Substitutions in a minibinder against a YgiT-type zinc finger protein

The target is a YgiT-type zinc finger domain-containing protein from Desulfonatronovibrionaceae.

Target sequence, possibly a single domain of the protein: MKCHVCGGRMDSIRSDLPFKLDQHKIIVVKDMPVEQCQSCYEFLIQDPVMEYLDCLLDSVDSGIELEVRRFAA

Starting binder sequence: SNQYLVIQVGPFFFPLRIDEEEKIDPELLKEATKLARKLQKNPNDEKIKKKFKKVLKKIKKQGSARVQKTIENILSFLN

A model of the two together, with the target as the first chain:
């Protein structure tokens, strides 16, 4: 798979990624499978990971400021 | 299903929607990525931060509501 930024090769890795969804909410997704470019090191999220992230973003309780979720695809 | 380009700003990651339904200029995405990386290497460089904000605002003008929300989250964090 080619990088959208530089056209380089993408490698699959797993990482713990802290996302900031708004001024007040942080979600850490542990063991998240992402693609990373080996030339420019950009991350890209694909298919089932994207669906999980979309569902997670839609399901976060508005009263929670910090949440840690393990990726479960 | 959507594709997301994940942009790191400081310690946080921001998923920016980039699938074919988004009408965002690929050159703006490339520039934003480059500036984000430069800012990670030099967090106190106000010239890079200013350029980064400028490119983000251009992306915001082109993007859908979901893209606009992500850009506002990044811009808010930079303030």
């Amino acid at each position: 798979m080619k990088c959208h930024v530089c056209g380089g090769r993408m490698d699959s890795i797993r990482s713990d990624l802290p996302f900031k969804l708004d001024q007040h909410k942080i979600i850490v997704v542990k063991d998240m499978p992402v693609e990373q470019c080996q030339s420019c090191y950009e991350f890209l999220i694909q298919d089932p990971v994207m669906e999980y992230l979309d569902c997670l973003l839609d399901s976060v309780d508005s009263g929670i400021e910090l949440e840690v979720r393990r990726f479960a695809a | 299903s959507n594709q997301y380009l994940v942009i790191q700003v400081g310690p946080f990651f921001f998923p920016l929607r980039i699938d074919e339904e988004e009408k965002i200029d690929p050159e703006l995405l490339k520039e934003a990525t480059k500036l984000a990386r430069k800012l990670q290497k030099n967090p106190n460089d106000e010239k890079i931060k200013k350029k980064f904000k400028k490119v983000l605002k251009k992306i915001k003008k082109q993007g859908s509501a979901r893209v606009q929300k992500t850009i506002e989250n990044i811009l808010s964090f930079l303030n």

All structures and binding effects described here are computed predictions, and none has been measured.

Trial 1 makes the substitutions Y4E/F13I/F14Y/N73Y in the starting binder, the first parent sequence. Binder Tyr4 lies against target Ile45, Met50 and Asp54, and Phe13 against target Leu17, Pro18, Phe19 and Phe43. Binder Phe14 touches target Lys20, and Asn73 meets target Leu21 and Asp22. Per the model, binding moves sharply downward relative to the parent sequence. The variant cannot be placed reliably on the target. Losing two aromatic rings from largely nonpolar sites is a plausible cause, though the substitutions cannot be judged separately here.

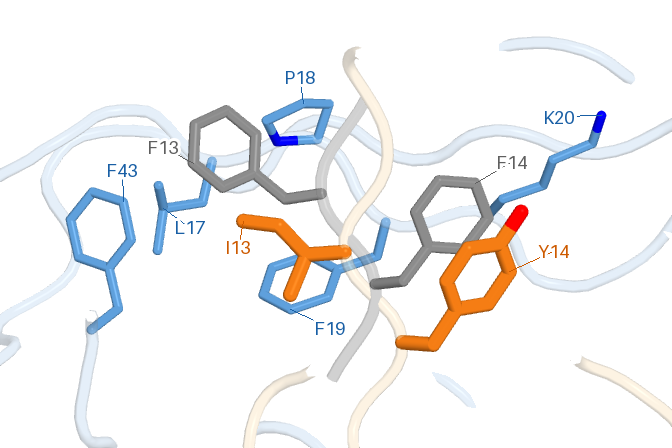
F13I and F14Y near target Leu17, Pro18, Phe19, Lys20 and Phe43, with old side chains gray, new ones orange and target residues blue. Dashes in these pictures mark polar contacts in a single prediction; the text goes by what most predictions agree on, which may be fewer bonds.

Trial 2 makes V6L in the binder's first strand, where Val6 pairs its backbone with target Phe43 and rests against that residue and Ile45. In this variant, the predicted interaction is greatly strengthened, and it becomes the parent sequence. Leu6 keeps those contacts and also reaches target Phe19, so the longer side chain probably fills the hydrophobic patch more completely. Binder Asn2 also gains hydrogen bonds to target Asp47, and binder Arg66 settles against target Met50.

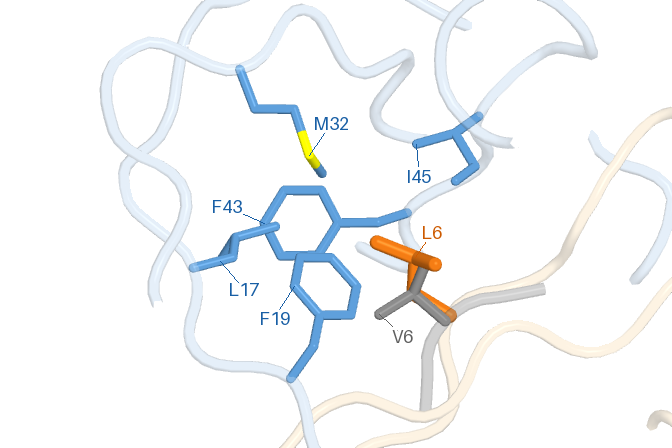
V6L among target Leu17, Phe19, Met32, Phe43 and Ile45.

Trial 3, Q3N, shortens a first-strand glutamine that touches and hydrogen-bonds to target His4. Here the substitution keeps predicted binding about steady, and it is not retained. Asn3 loses that contact and only grazes target Ile45 and Gln46, suggesting that the glutamine's bond contributes little.

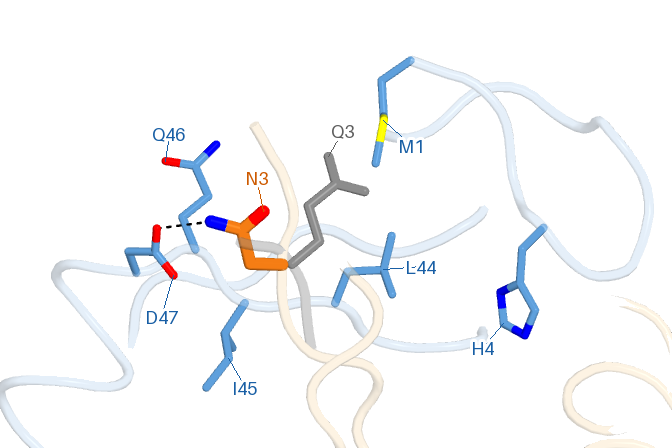
Q3N with target His4, Ile45, Gln46 and their neighbors.

Trial 4 makes N73I in the third helix, where Asn73 hydrogen-bonds to the backbone of target Leu21. Modelled binding moves neither up nor down, so the parent sequence stands. Ile73 leans on target Asp22, while the backbones of binder Phe13 and Ile18 gain bonds to target Lys20 and His4, respectively. These gains may offset the lost bond.

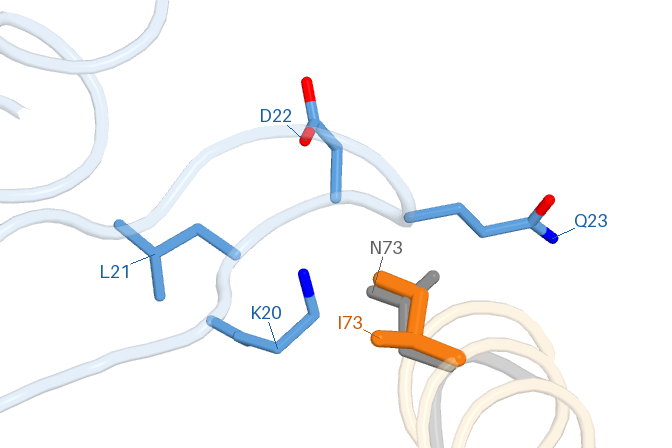
N73I beside target Lys20, Leu21, Asp22 and Gln23.

Trial 5, I18V, trims a binder loop residue that rests on target His4. The computed interaction is preserved, and the substitution is set aside. Val18 still reaches the histidine, so isoleucine's extra carbon appears dispensable.

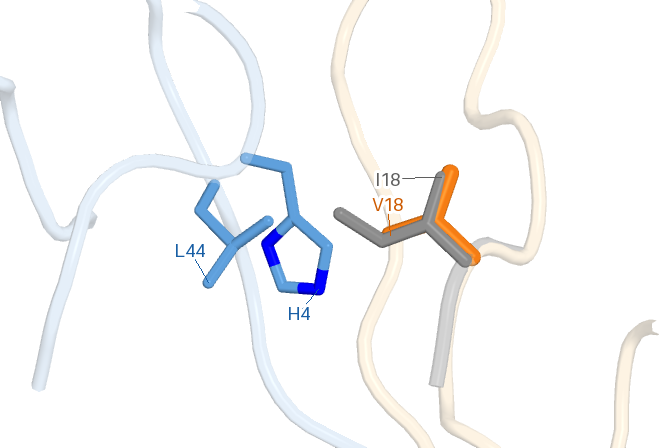
I18V beside target His4 and Leu44.

Trial 6 combines Q3N/D19G/K30R/N73I. Binder Gln3 bonds to target His4 and Asn73 to target Leu21, while Lys30 in the first helix brushes target Val5 and the loop residue Asp19 has no lasting contact. Here the combination raises predicted binding and becomes the parent sequence. Asn3 now holds the bond to target His4, Arg30 lies against target Val5, and Ile73 meets target Asp22. Q3N and N73I are each neutral alone, so the gain may come from the arginine's fuller contact, a loop conformation allowed by glycine, or several substitutions acting together.

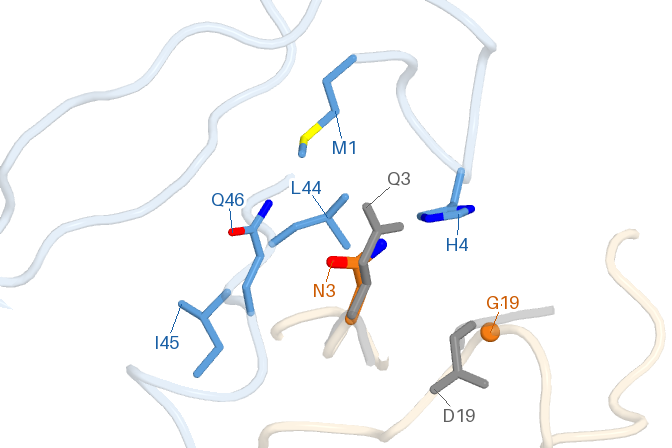
Q3N and D19G, with target Met1, His4, Leu44, Ile45 and Gln46.

Trial 7 makes Y4L/I18H. Binder Tyr4 pairs its backbone with target Ile45, touches target Gln46 and Met50, and hydrogen-bonds to target Asp47, while Ile18 sits on target His4. Per the model, binding moves downward, and the pair is dropped. The binder shifts, leaving Leu4 against target Met50, Leu53 and Asp54 without the backbone pairing, and His18 without a steady partner. The tyrosine may help hold the strand in register, although either substitution could cause the shift.

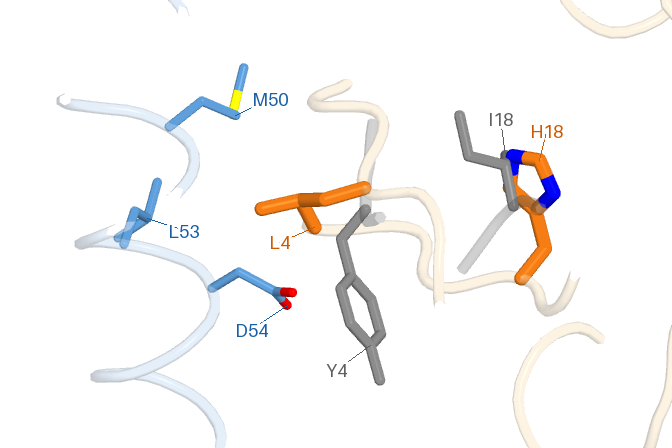
Y4L/I18H with target Met50, Leu53 and Asp54, the old binder overlaid on the new pose.

Trial 8 makes F14I/I18T/T33P/R37K. Binder Phe14 touches target Lys20, and Ile18 target His4. In the first helix, Thr33 meets target Val5 and Glu42, while Arg37 bonds to the backbone of target Cys40 and forms a salt bridge with target Glu42. In this variant, the predicted interaction is weakened, and the parent sequence stays. Pro33 and Lys37 keep the same partners, but Ile14 only skims the lysine and Thr18 lets go of the histidine. Reduced packing could be responsible, as could strain from a proline within a helix.

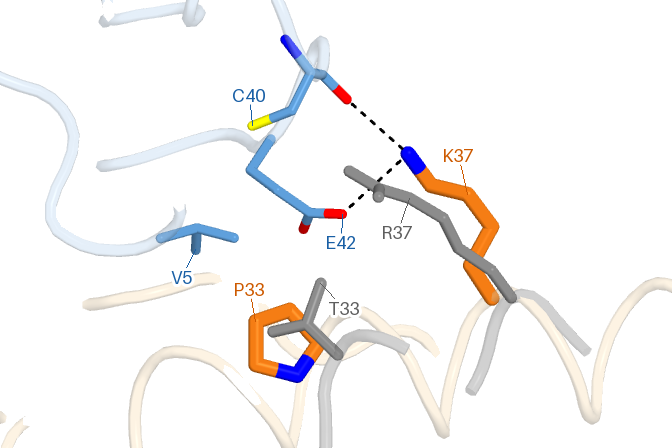
R37K and T33P facing target Val5, Cys40 and Glu42.

Trial 9 makes F13I alone. In the second strand, Phe13 pairs its backbone with target Pro18 and Lys20 and nestles against target Leu17, Phe19 and Phe43. Here the substitution greatly lowers predicted binding and is discarded. Ile13 keeps the backbone bonds but no longer reaches target Phe43, and binder Asn2 loses some of its hold on target Asp47. The site seems to need the reach and broad face of an aromatic ring.

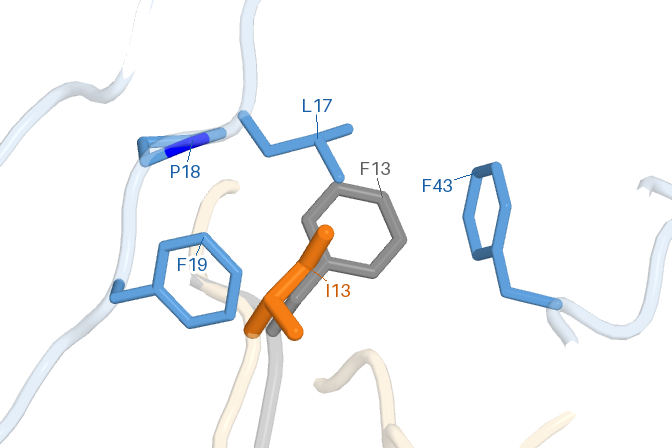
F13I against target Leu17, Pro18, Phe19 and Phe43.

Trial 10, F12L/F13Y, changes the same binder residue and its neighbor Phe12, which touches target Pro18, Lys20 and Ile26. Modelled binding moves upward, and both substitutions enter the parent sequence. Leu12 and Tyr13 keep their predecessors' partners, including target Phe43 for the tyrosine. This fits a preference for a ring at position 13, but the contacts do not explain the gain or show which substitution supplies it.

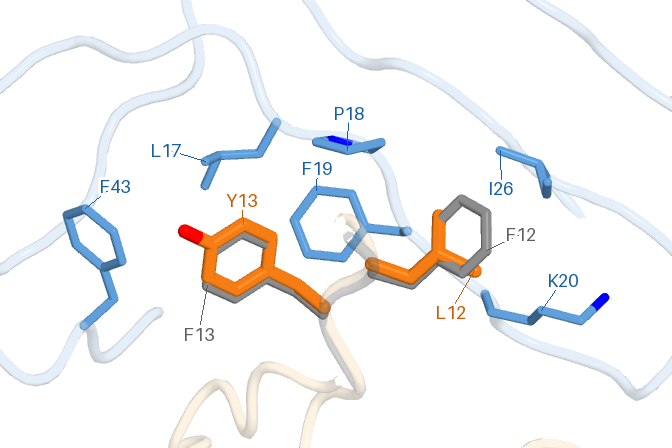
F12L/F13Y with target Leu17, Pro18, Phe19, Lys20, Ile26 and Phe43.

Trial 11 makes N2Y/P11V/I18S/R30L. In the binder's loops, Asn2 makes backbone hydrogen bonds with target Asp47, Pro11 lightly touches target Pro18, and Ile18 meets target His4. Binder Arg30 rests on target Val5. The computed interaction is severely weakened, and none of the substitutions is kept. No dependable arrangement of the complex emerges, so new contacts cannot be read. Disturbing several peripheral contacts at once may be the cause.

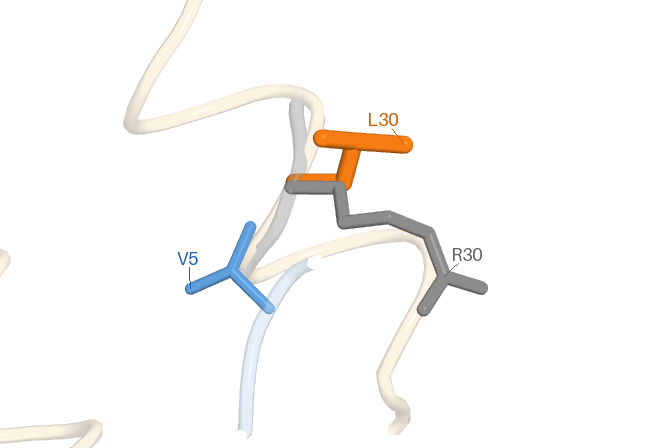
R30L near target Val5, with the variant overlaid on the earlier design's pose.

Trial 12 repeats I18V in the current parent sequence, where Ile18 still touches target His4. Here it keeps predicted binding steady and is not adopted. Valine again holds the contact, and binder Phe77 parts from target Lys20 at no evident cost.

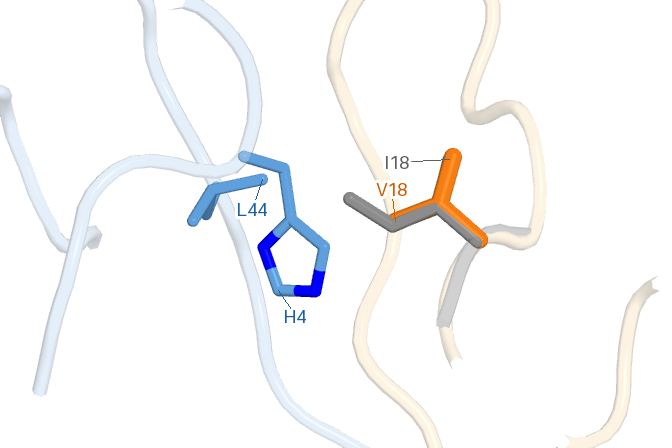
I18V with target His4 and Leu44.

Trial 13, F77Y, adds a hydroxyl to the third-helix ring that lies against target Lys20. Per the model, binding stays about level, and the parent sequence is unchanged. Tyr77 makes the same contact, and its hydroxyl appears to find no partner on the target.

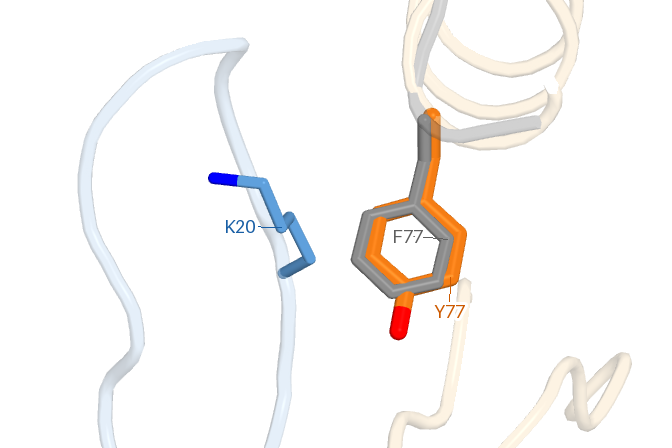
F77Y next to target Lys20.

Trial 14 makes T33A in the first helix, where Thr33 now contacts target Glu42. In this variant, the predicted interaction is preserved, and threonine stays in the parent sequence. Ala33 touches target Val5 instead, apparently an even exchange of small contacts.

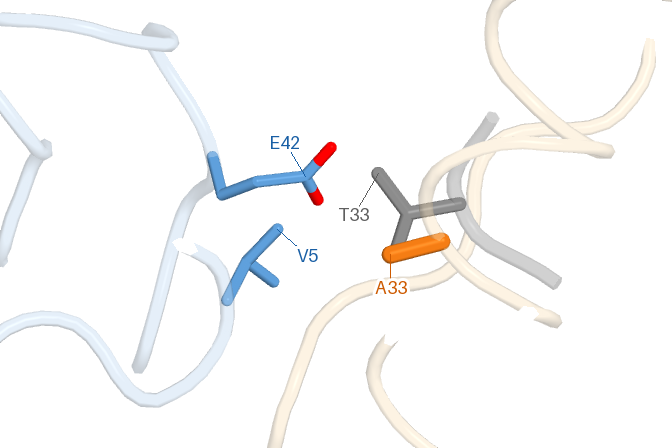
T33A with target Val5 and Glu42.

Trial 15, S76A, removes the hydroxyl from a third-helix serine in marginal contact with target Gln23. Here computed binding holds steady, and the substitution is not carried forward. Ala76 sits more fully against that glutamine while binder Phe77 loses target Lys20, changes that may be minor or may cancel.

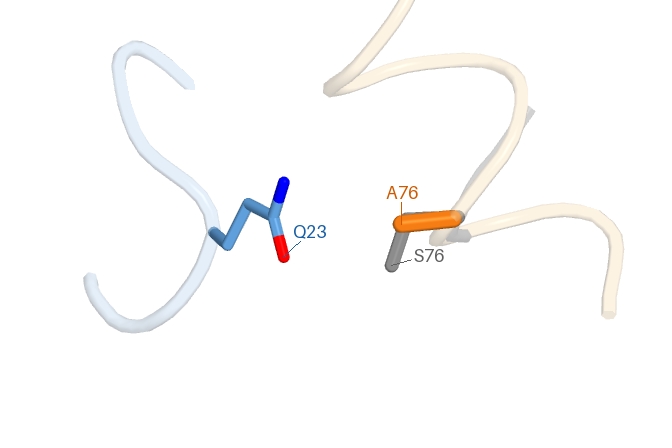
S76A next to target Gln23.

Trial 16 makes K50R in the second helix, where Lys50 has no persistent target contact. Modelled binding moves neither way, leaving the parent sequence in place. Arg50 also stays off the interface and carries the same charge, which probably explains the result.

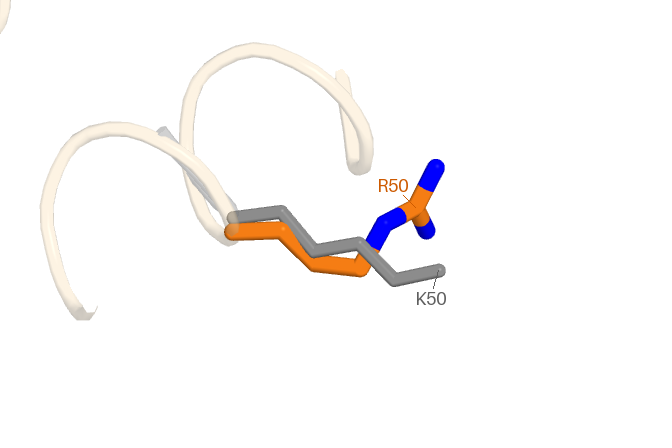
K50R, with no target residue near enough to be drawn.

Trial 17 makes L6G/R66Y. Binder Leu6 sits among target Phe19, Phe43 and Ile45, and Arg66 in the third helix touches target Met50 and forms a salt bridge with target Asp54. The predicted interaction is greatly weakened, and the pair is rejected. Gly6 keeps only the backbone bond to target Phe43, Tyr66 finds no stable contact, and binder Asn2 and Tyr4 lose bonds to target Asp47. An emptied hydrophobic patch would fit trial 2, but the missing salt bridge may also matter.

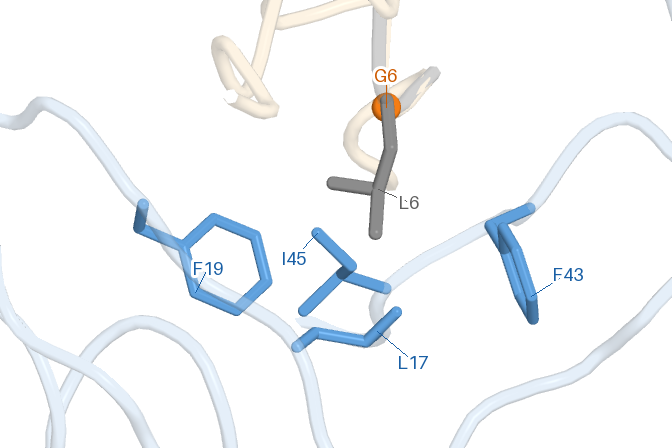
L6G among target Leu17, Phe19, Phe43 and Ile45.

Trial 18 makes N2Y/L6M/R30W/T33N. Binder Leu6 occupies that same patch, while Asn2, Arg30 and Thr33 meet target Asp47, Val5 and Glu42, respectively. Here the set lowers predicted binding steeply and is not kept. The binder is displaced, and its first strand loses backbone pairing with target Phe43 and Ile45. Met6 touches target Phe19, Ile45 and Met50, Trp30 disengages, and Tyr2 and Asn33 make only glancing contacts. The lost pairing probably matters, but no single substitution can be blamed.

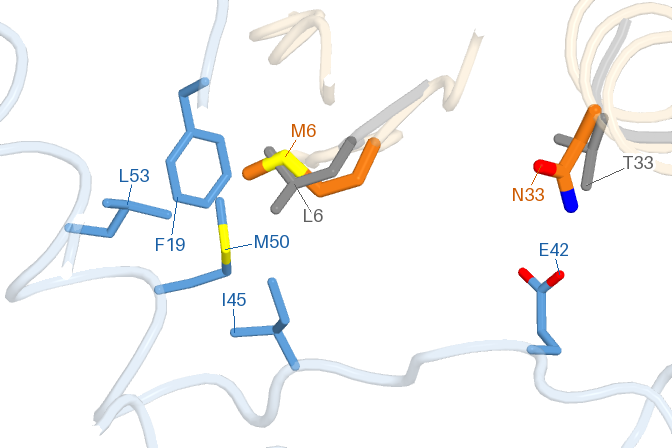
L6M and T33N with target Phe19, Glu42, Ile45, Met50 and Leu53, the old binder overlaid on the new pose.

Trial 19 combines I18V/S76A, where Ile18 rests on target His4 and Ser76 brushes target Gln23. Per the model, binding stays about where it is, and the parent sequence is retained. Val18 and Ala76 contact those same partners, and binder Phe77 again leaves target Lys20. The substitutions seem no more useful together than apart.

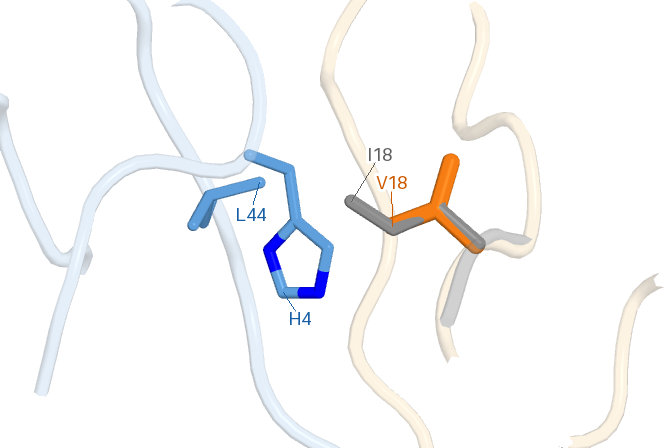
I18V near target His4 and Leu44.

The best design overall comes from trial 10. It carries Q3N/V6L/F12L/F13Y/D19G/K30R/N73I, has a confidently modelled interface, and is predicted to bind far better than the starting binder.

Final binder sequence: SNNYLLIQVGPLYFPLRIGEEEKIDPELLREATKLARKLQKNPNDEKIKKKFKKVLKKIKKQGSARVQKTIEIILSFLN

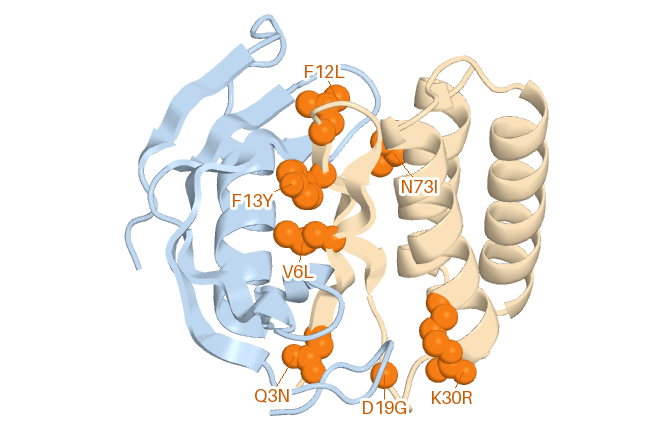
The whole final complex, with the target pale blue, the binder pale orange and side chains that differ from the start as orange spheres.

The predictions favor a binder that pairs one strand with target Phe43 and Ile45, pairs another with target Pro18 and Lys20, and fills the hydrophobic patch around target Phe19 and Phe43. The clearest preferences are leucine over valine at binder position 6 and an aromatic ring at position 13, with Tyr13 alongside Leu12 the best combination tried. Less direct evidence, from grouped substitutions, supports keeping binder Asn2 and Tyr4 at target Asp47, Phe14 at target Lys20, Arg30 at target Val5, and Arg66 at target Asp54. Binder Arg37 supplies another salt bridge, to target Glu42, though its value is not tested alone.

Isoleucine or valine suits binder position 18 against target His4, and the modest substitutions tried at positions 33, 50, 76 and 77 make little predicted difference on their own. The predictions argue against isoleucine at position 13, and against combinations that strip the side chain from position 6, replace Asn2 or Tyr4, or put a polar residue at position 18.